# A nanobody against the iron-binding protein IscA

The binder covers a surface made mostly of beta strands on IscA, an Fe-S cluster assembly iron-binding protein from Lentzea. Leucine, valine and phenylalanine side chains form a hydrophobic patch there, with aspartates and arginines close by.

Target sequence: MLEMTPVAADVIRRLVEGESPSAGLRLDFADGDLRVTRADGPEEGDEVVTGRFGERVFVAPGSADYLDDKVLDARTDRDGTPVFGVSRR

Starting nanobody (VHH): QLQLQESGPGLVKPSETLSLTCTVSGGSIKKDLLPWGWIRQPPGKGLEWIGHINFLGSTDYEPSLENRVTISVDTSKNQFSLKLSSVTAADTAVYYCARFGGFGDVGHRGQGTLVTVSS

Co-folded model of the target and the binder:
Amino acid sequence: MLEMTPVAADVIRRLVEGESPSAGLRLDFADGDLRVTRADGPEEGDEVVTGRFGERVFVAPGSADYLDDKVLDARTDRDGTPVFGVSRR
Amino acid sequence: QLQLQESGPGLVKPSETLSLTCTVSGGSIKKDLLPWGWIRQPPGKGLEWIGHINFLGSTDYEPSLENRVTISVDTSKNQFSLKLSSVTAADTAVYYCARFGGFGDVGHRGQGTLVTVSS
């Protein structure tokens, strides 16, 4: 199952601040490419991963096998801005 | 499927500004939280990172280029651009636009376009 770091969870909370309570981060891995998008809620067939403080991550159909051994993280770019990524557990 | 396509002049005179546009299809710059940017490959050399723009609108540039580089986004056209001012022959390269995979990884890039700086 996809895990997430505390840093990634914090970035998600700030990203969806003031949005619908169902809002979260959507992960879609297709054709060797990972897409990371803001979403208002899960789409049909999405798996929902919930963080410790209610953060929501939606895993697109067909992406669960790729993400099952991954950790969602966020790191600071050179200018202090967060960047999402995944790494193997 | 995400696709990126570079466009712009292939020949630029010294001291002028190199200007390229990347058109994105199969994805959305507005919705994607991974960074968009540019890399280049000078003749006979490896890939050089130029810079990128993140989902908050902040830019990060290669330090040796930062005084000459501007990357910008037009979300209404699903496009982003590169402007590199005061070019010299050293700026001759194949230029690629990219959506980076995070943590400095080049996730997805276009086919590239050769830009030659010549009198």

Residues are numbered sequentially along each chain, without an antibody numbering scheme. All structures and binding outcomes here are computational estimates, and none has been measured. Each candidate is made from the running best and compared with it, and its substitutions carry forward only where stated.

## CDR1 and the strand around target Val36

What does D32E/L33Y do in CDR1?

Result: The predicted effect is negative. Binder Leu33 lies against target Leu25, Val36, Thr37 and Phe84 and shares a backbone hydrogen bond with Val36, while binder Asp32 only grazes the target. The candidate cannot be placed reliably. Tyrosine may be too bulky for this site, but the two substitutions are not tested separately.

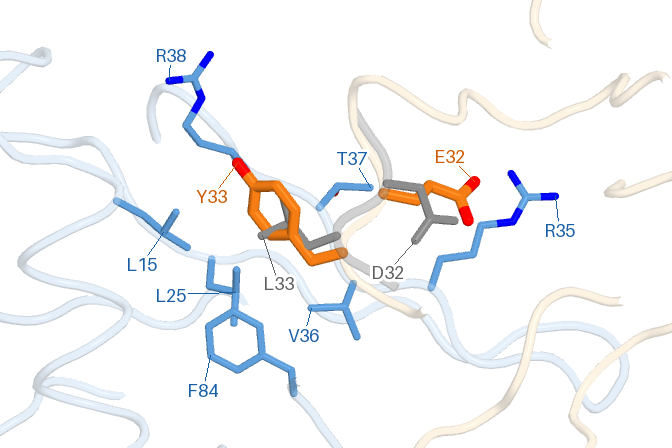
L33Y and D32E near target Leu25, Val36, Thr37 and Phe84, with old side chains in gray, new ones in orange and target residues in blue. Here and below, any dashes link polar atoms that lie close in one sampled model; the text counts only contacts that most of the models share.

How does D32L fare on its own?

Result: It is predicted to impair binding severely. Binder Asp32 has only marginal contact with target Val36 and Thr37, yet leucine leaves the model without a dependable complex. The contacts do not explain so large a loss from removing this charge.

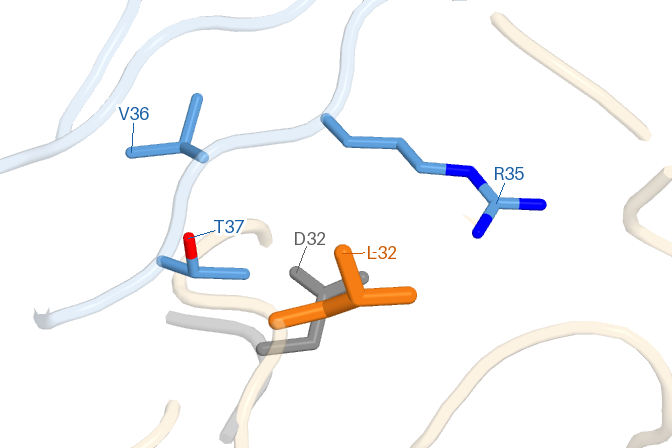
D32L beside target Arg35, Val36 and Thr37.

What happens with K31T/S58Y, spanning CDR1 and CDR2?

Result: This candidate underperforms in silico. Binder Lys31 originally brushes target Val36, Thr37 and Arg38, and binder Ser58 brushes target Asp79 and Thr81. With a charge removed and a large ring added, the binding position becomes uncertain, and neither substitution can be singled out.

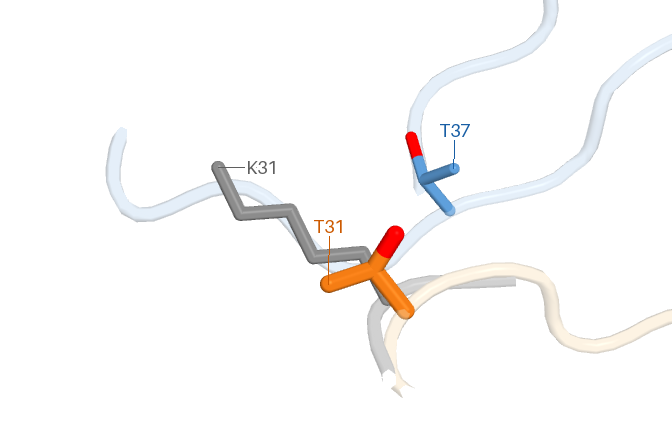
K31T next to target Thr37.

## The strands around target Arg75 and Phe84

What is the effect of F103M in CDR3?

Result: By the model, the candidate is far less likely to bind. Binder Phe103 rests on target Asp73, Arg75, Phe84 and Gly85, whereas methionine yields no convincing arrangement. Both are hydrophobic, so this surface probably favors a broad, flat ring over a flexible chain.

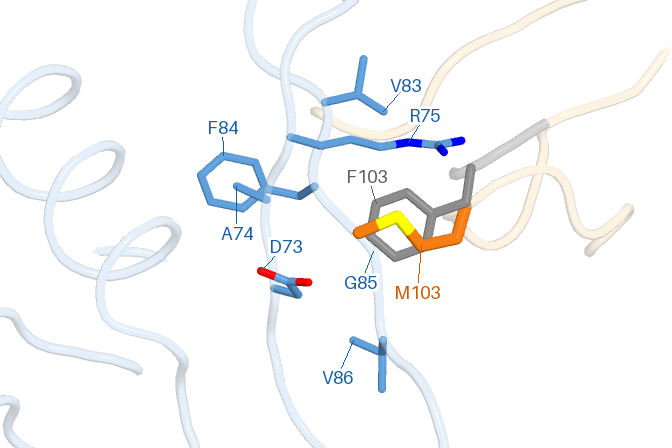
F103M among target Asp73, Arg75, Phe84 and Gly85.

How does L56G in CDR2 compare?

Result: It is predicted to impair binding. Binder Leu56 leans on target Thr81 and Pro82, and with glycine the model finds no trustworthy fit. Removing the side chain may both cost that contact and loosen the loop.

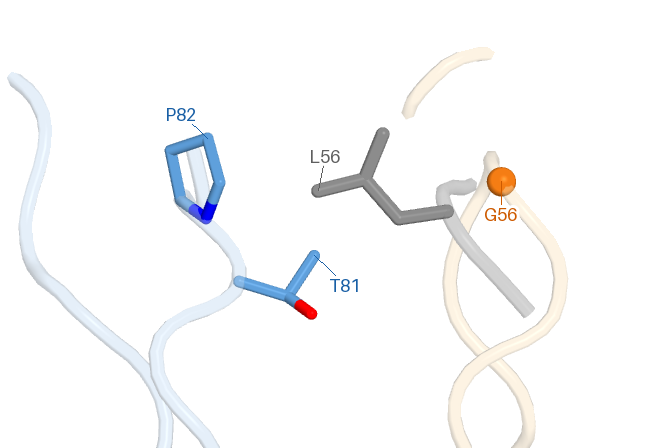
L56G beside target Thr81 and Pro82.

What does Y61H do at the end of CDR2?

Result: The predicted effect is neutral. Binder Tyr61 scarcely reaches target Arg78, while His61 hydrogen-bonds to it through the backbone. The added bond brings no evident benefit, and tyrosine stays.

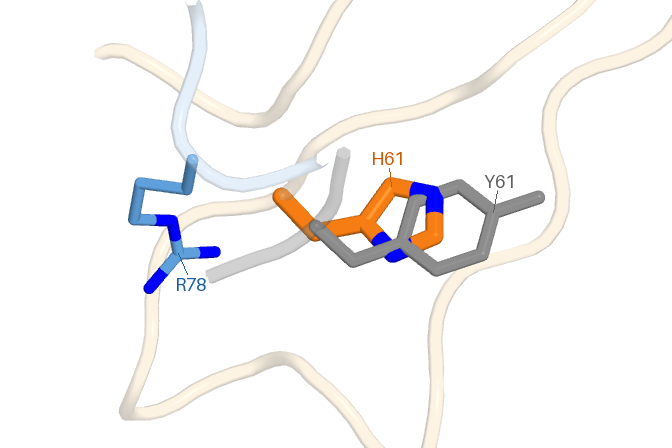
Y61H next to target Arg78.

What comes of T59E/F103W, in CDR2 and CDR3?

Result: The candidate performs about as well as the running best in silico and is not kept. Binder Trp103 retains the phenylalanine's contacts, extends to target Val83 and Val86, and hydrogen-bonds to the Val83 backbone. Binder residue 59 only skims target Asp79 in either form, while binder Ser58 gains a hydrogen bond to that aspartate. A larger aromatic ring seems tolerated, at least alongside T59E.

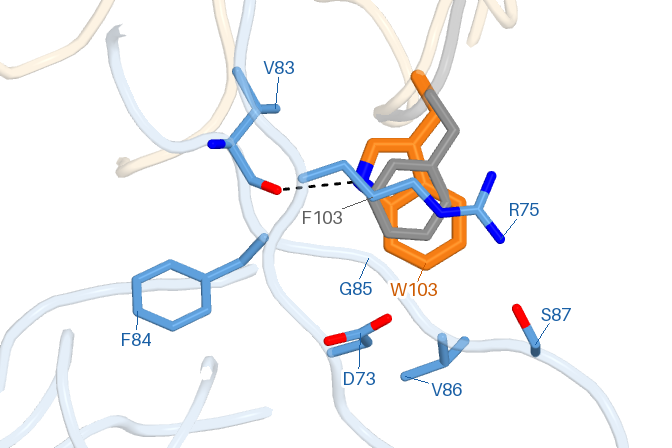
F103W among target Asp73, Arg75, Val83, Phe84, Gly85 and Val86.

## The hydrophobic patch and the loop beside target Thr81

How does the model respond to L33T in CDR1?

Result: The candidate is less likely to bind, by the model. Leucine's fit against target Leu25, Val36, Thr37 and Phe84 gives way to an uncertain placement. Threonine is shorter and more polar, so it probably fills the patch poorly. The earlier tyrosine candidate is also consistent with a preference for a medium-sized aliphatic side chain.

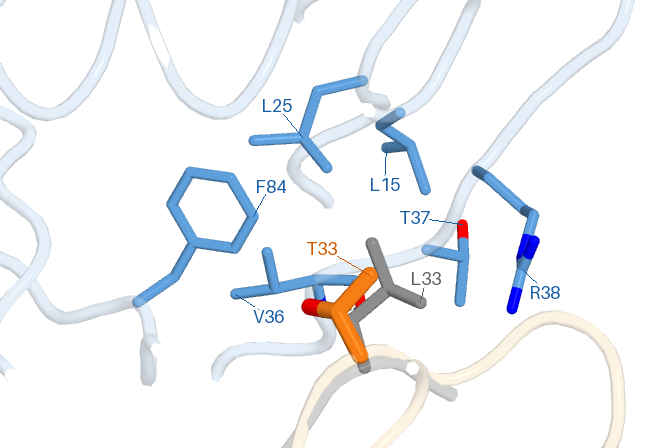
L33T facing target Leu25, Val36, Thr37 and Phe84.

What does S58K do in CDR2?

Result: Predicted binding is essentially unchanged, and serine stays. Like serine, lysine makes only glancing contact with target Asp79 and Thr81. Placing a positive charge near the aspartate does not produce a salt bridge here.

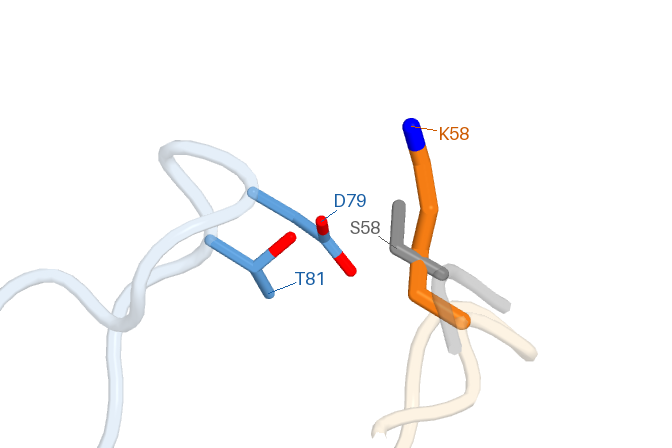
S58K near target Asp79 and Thr81.

What about L56N in the same loop?

Result: It outperforms the running best in silico and takes its place. Binder Asn56 hydrogen-bonds to target Thr81, replacing leucine's nonpolar contact with Thr81 and Pro82. Taken with the glycine result, this suggests that the position benefits from a side chain that engages the threonine, preferably through a polar group.

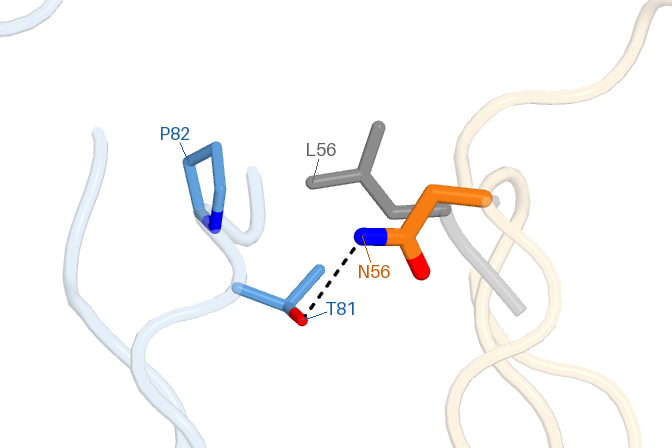
L56N beside target Thr81 and Pro82.

With Asn56 in place, how does L34I in CDR1 fare?

Result: The predicted effect is strongly negative. Binder Leu34 nestles against target Val36 and Phe84, but the isoleucine candidate has no reliable bound structure. The two side chains are the same size, so branching closer to the backbone may spoil the fit or the loop's shape.

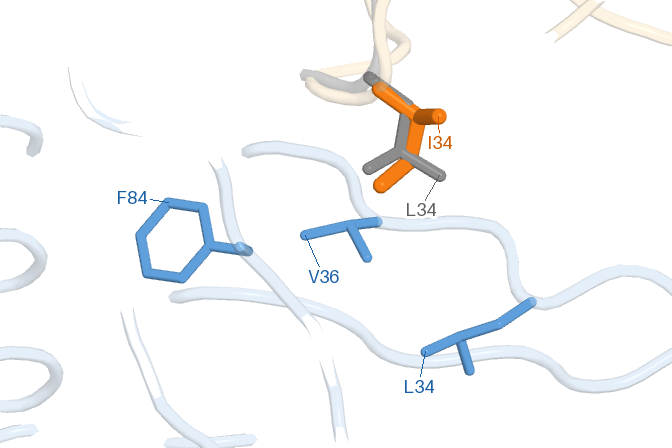
Binder L34I facing target Leu34, Val36 and Phe84.

What follows from N54S in CDR2?

Result: The candidate underperforms in silico. Binder Asn54 hydrogen-bonds to target Asp77 and lies against Thr81, while serine hardly reaches either. In CDR1, Lys31 also loses its backbone bond with target Arg38, and Leu33 loses contact with target Phe84. The longer amide may help seat the whole binder.

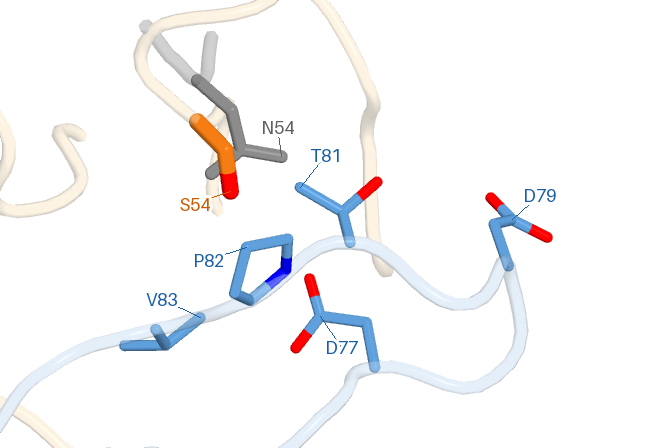
N54S near target Asp77, Thr81, Pro82 and Val83.

## The surface around target Leu34 and Val86

What does G101I do in CDR3?

Result: It is predicted to improve binding and is carried forward. Binder Gly101 has no lasting contact, whereas Ile101 meets target Leu34 and forms a backbone-to-backbone hydrogen bond with target Val86. Binder Leu2 and Phe55 gain contacts with target Asp33 and Phe84, respectively, although binder Lys31 loses its backbone bond with target Arg38. Replacing flexible glycine may steady the loop for backbone pairing.

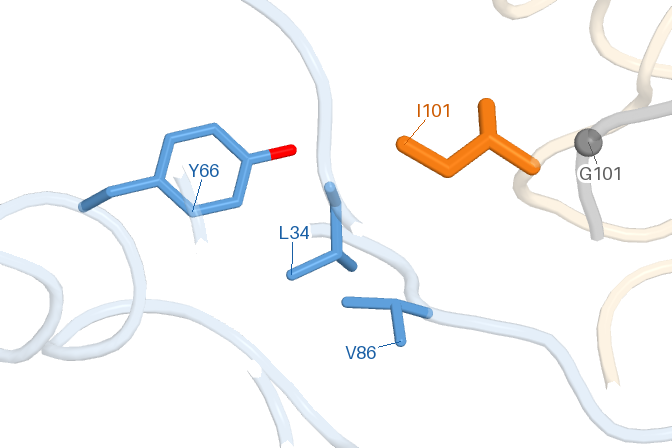
G101I near target Leu34, Tyr66 and Val86.

How does L34H in CDR1 compare?

Result: It underperforms by a wide margin in silico. Where binder Leu34 sits against target Val36 and Phe84, histidine leaves the complex unresolved. A polar ring probably suits these hydrophobic partners poorly, and the isoleucine result suggests that leucine's shape matters too.

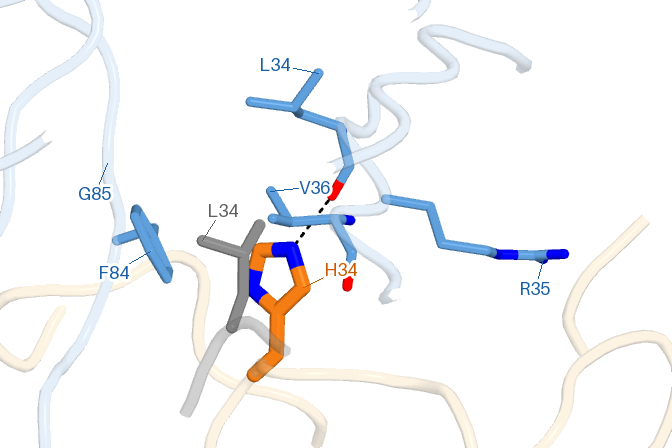
Binder L34H facing target Leu34, Val36 and Phe84.

What is the effect of R99L in CDR3?

Result: By the model, this candidate is more likely to bind, and it becomes the running best. Binder Arg99 forms a salt bridge with target Asp33 and a hydrogen bond to the backbone of target Leu34. Leucine gives up both and only grazes that Leu34, while binder Ser58 gains a hydrogen bond to target Asp79. The local contacts do not explain the gain, though arginine's bonds may not repay the cost of taking its charge out of water.

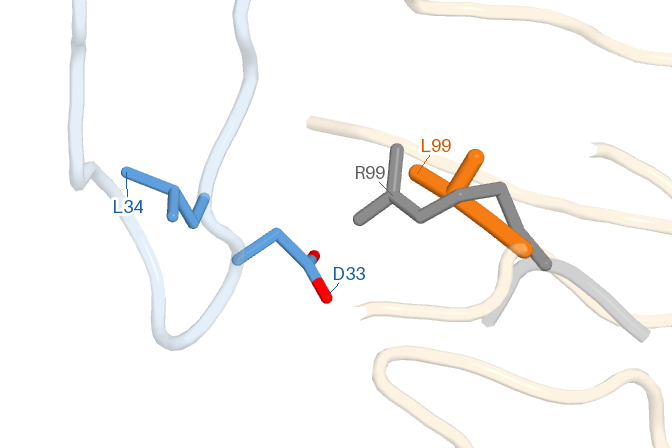
R99L beside target Asp33 and Leu34.

What happens with I101D/G104R, both in CDR3?

Result: The predicted effect is positive, and both substitutions are kept. Binder Asp101 preserves the backbone bond with target Val86 but drops isoleucine's contact with target Leu34, which the binder's own Leu34 now touches. Binder Asp32 gains a hydrogen bond to the backbone of target Val36, and binder Arg104, like the glycine before it, has no persistent contact. Neither substitution can take the credit alone, but position 101 does not appear to need a hydrophobic side chain.

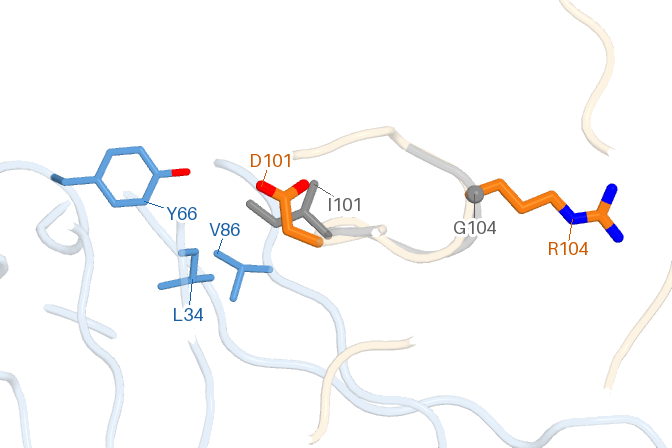
I101D and G104R with target Leu34, Tyr66 and Val86.

## CDR2 at target Asp77

What does D60N do in CDR2?

Result: It is predicted to impair binding greatly. Binder Asp60 lies against target Asp77 despite their like charges. Asparagine removes the apparent repulsion but makes only faint contact, and binder Asp32 loses its bond to the backbone of target Val36. Local charge does not explain the outcome, which may reflect a shift in how the binder sits.

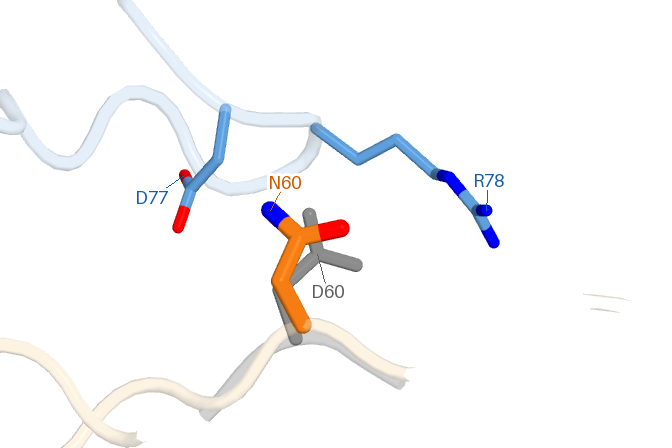
D60N beside target Asp77 and Arg78.

## The whole interface

The best design overall carries L56N/R99L/G101D/G104R. It far outperforms the starting nanobody in silico, and its interface is predicted with confidence.

Final sequence: QLQLQESGPGLVKPSETLSLTCTVSGGSIKKDLLPWGWIRQPPGKGLEWIGHINFNGSTDYEPSLENRVTISVDTSKNQFSLKLSSVTAADTAVYYCALFDGFRDVGHRGQGTLVTVSS

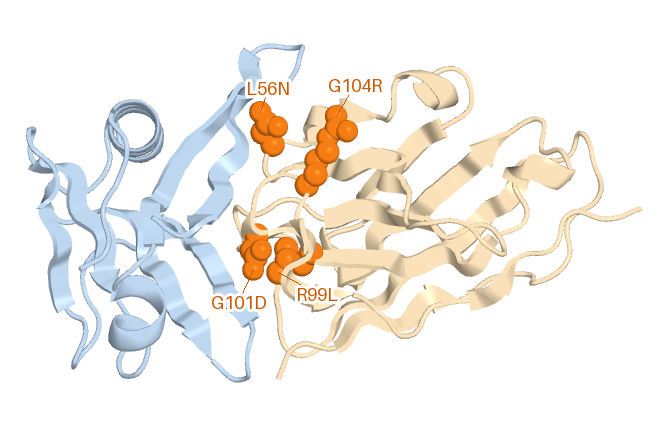
The final complex, with the target in pale blue, the binder in pale orange and side chains that differ from the start as orange spheres.

The predictions favor a binder that covers the hydrophobic patch around target Val36 and Phe84 with leucines at positions 33 and 34, and lays an aromatic ring at 103 against target Arg75 and Gly85. They also favor backbone pairing, from binder 33 to target Val36 and from a non-glycine residue at binder 101 to target Val86. Elsewhere in CDR3, leucine is preferred to arginine at 99, while Asp101 and Arg104 are supported only as a pair.

Around target Asp77, Asp79 and Thr81, the favored binder side chains are polar, with Asn54, Asn56 and Ser58 supplying hydrogen bonds. Binder Asp32 and Asp60 are worth retaining, even though the first starts with little contact and the second faces a like charge. The changes to avoid in the binder, by these predictions, are beta-branched or polar replacements at 33 and 34, loss of the ring at 103, smaller residues at 54 and 56, and removal of the negative charge at 32 or 60.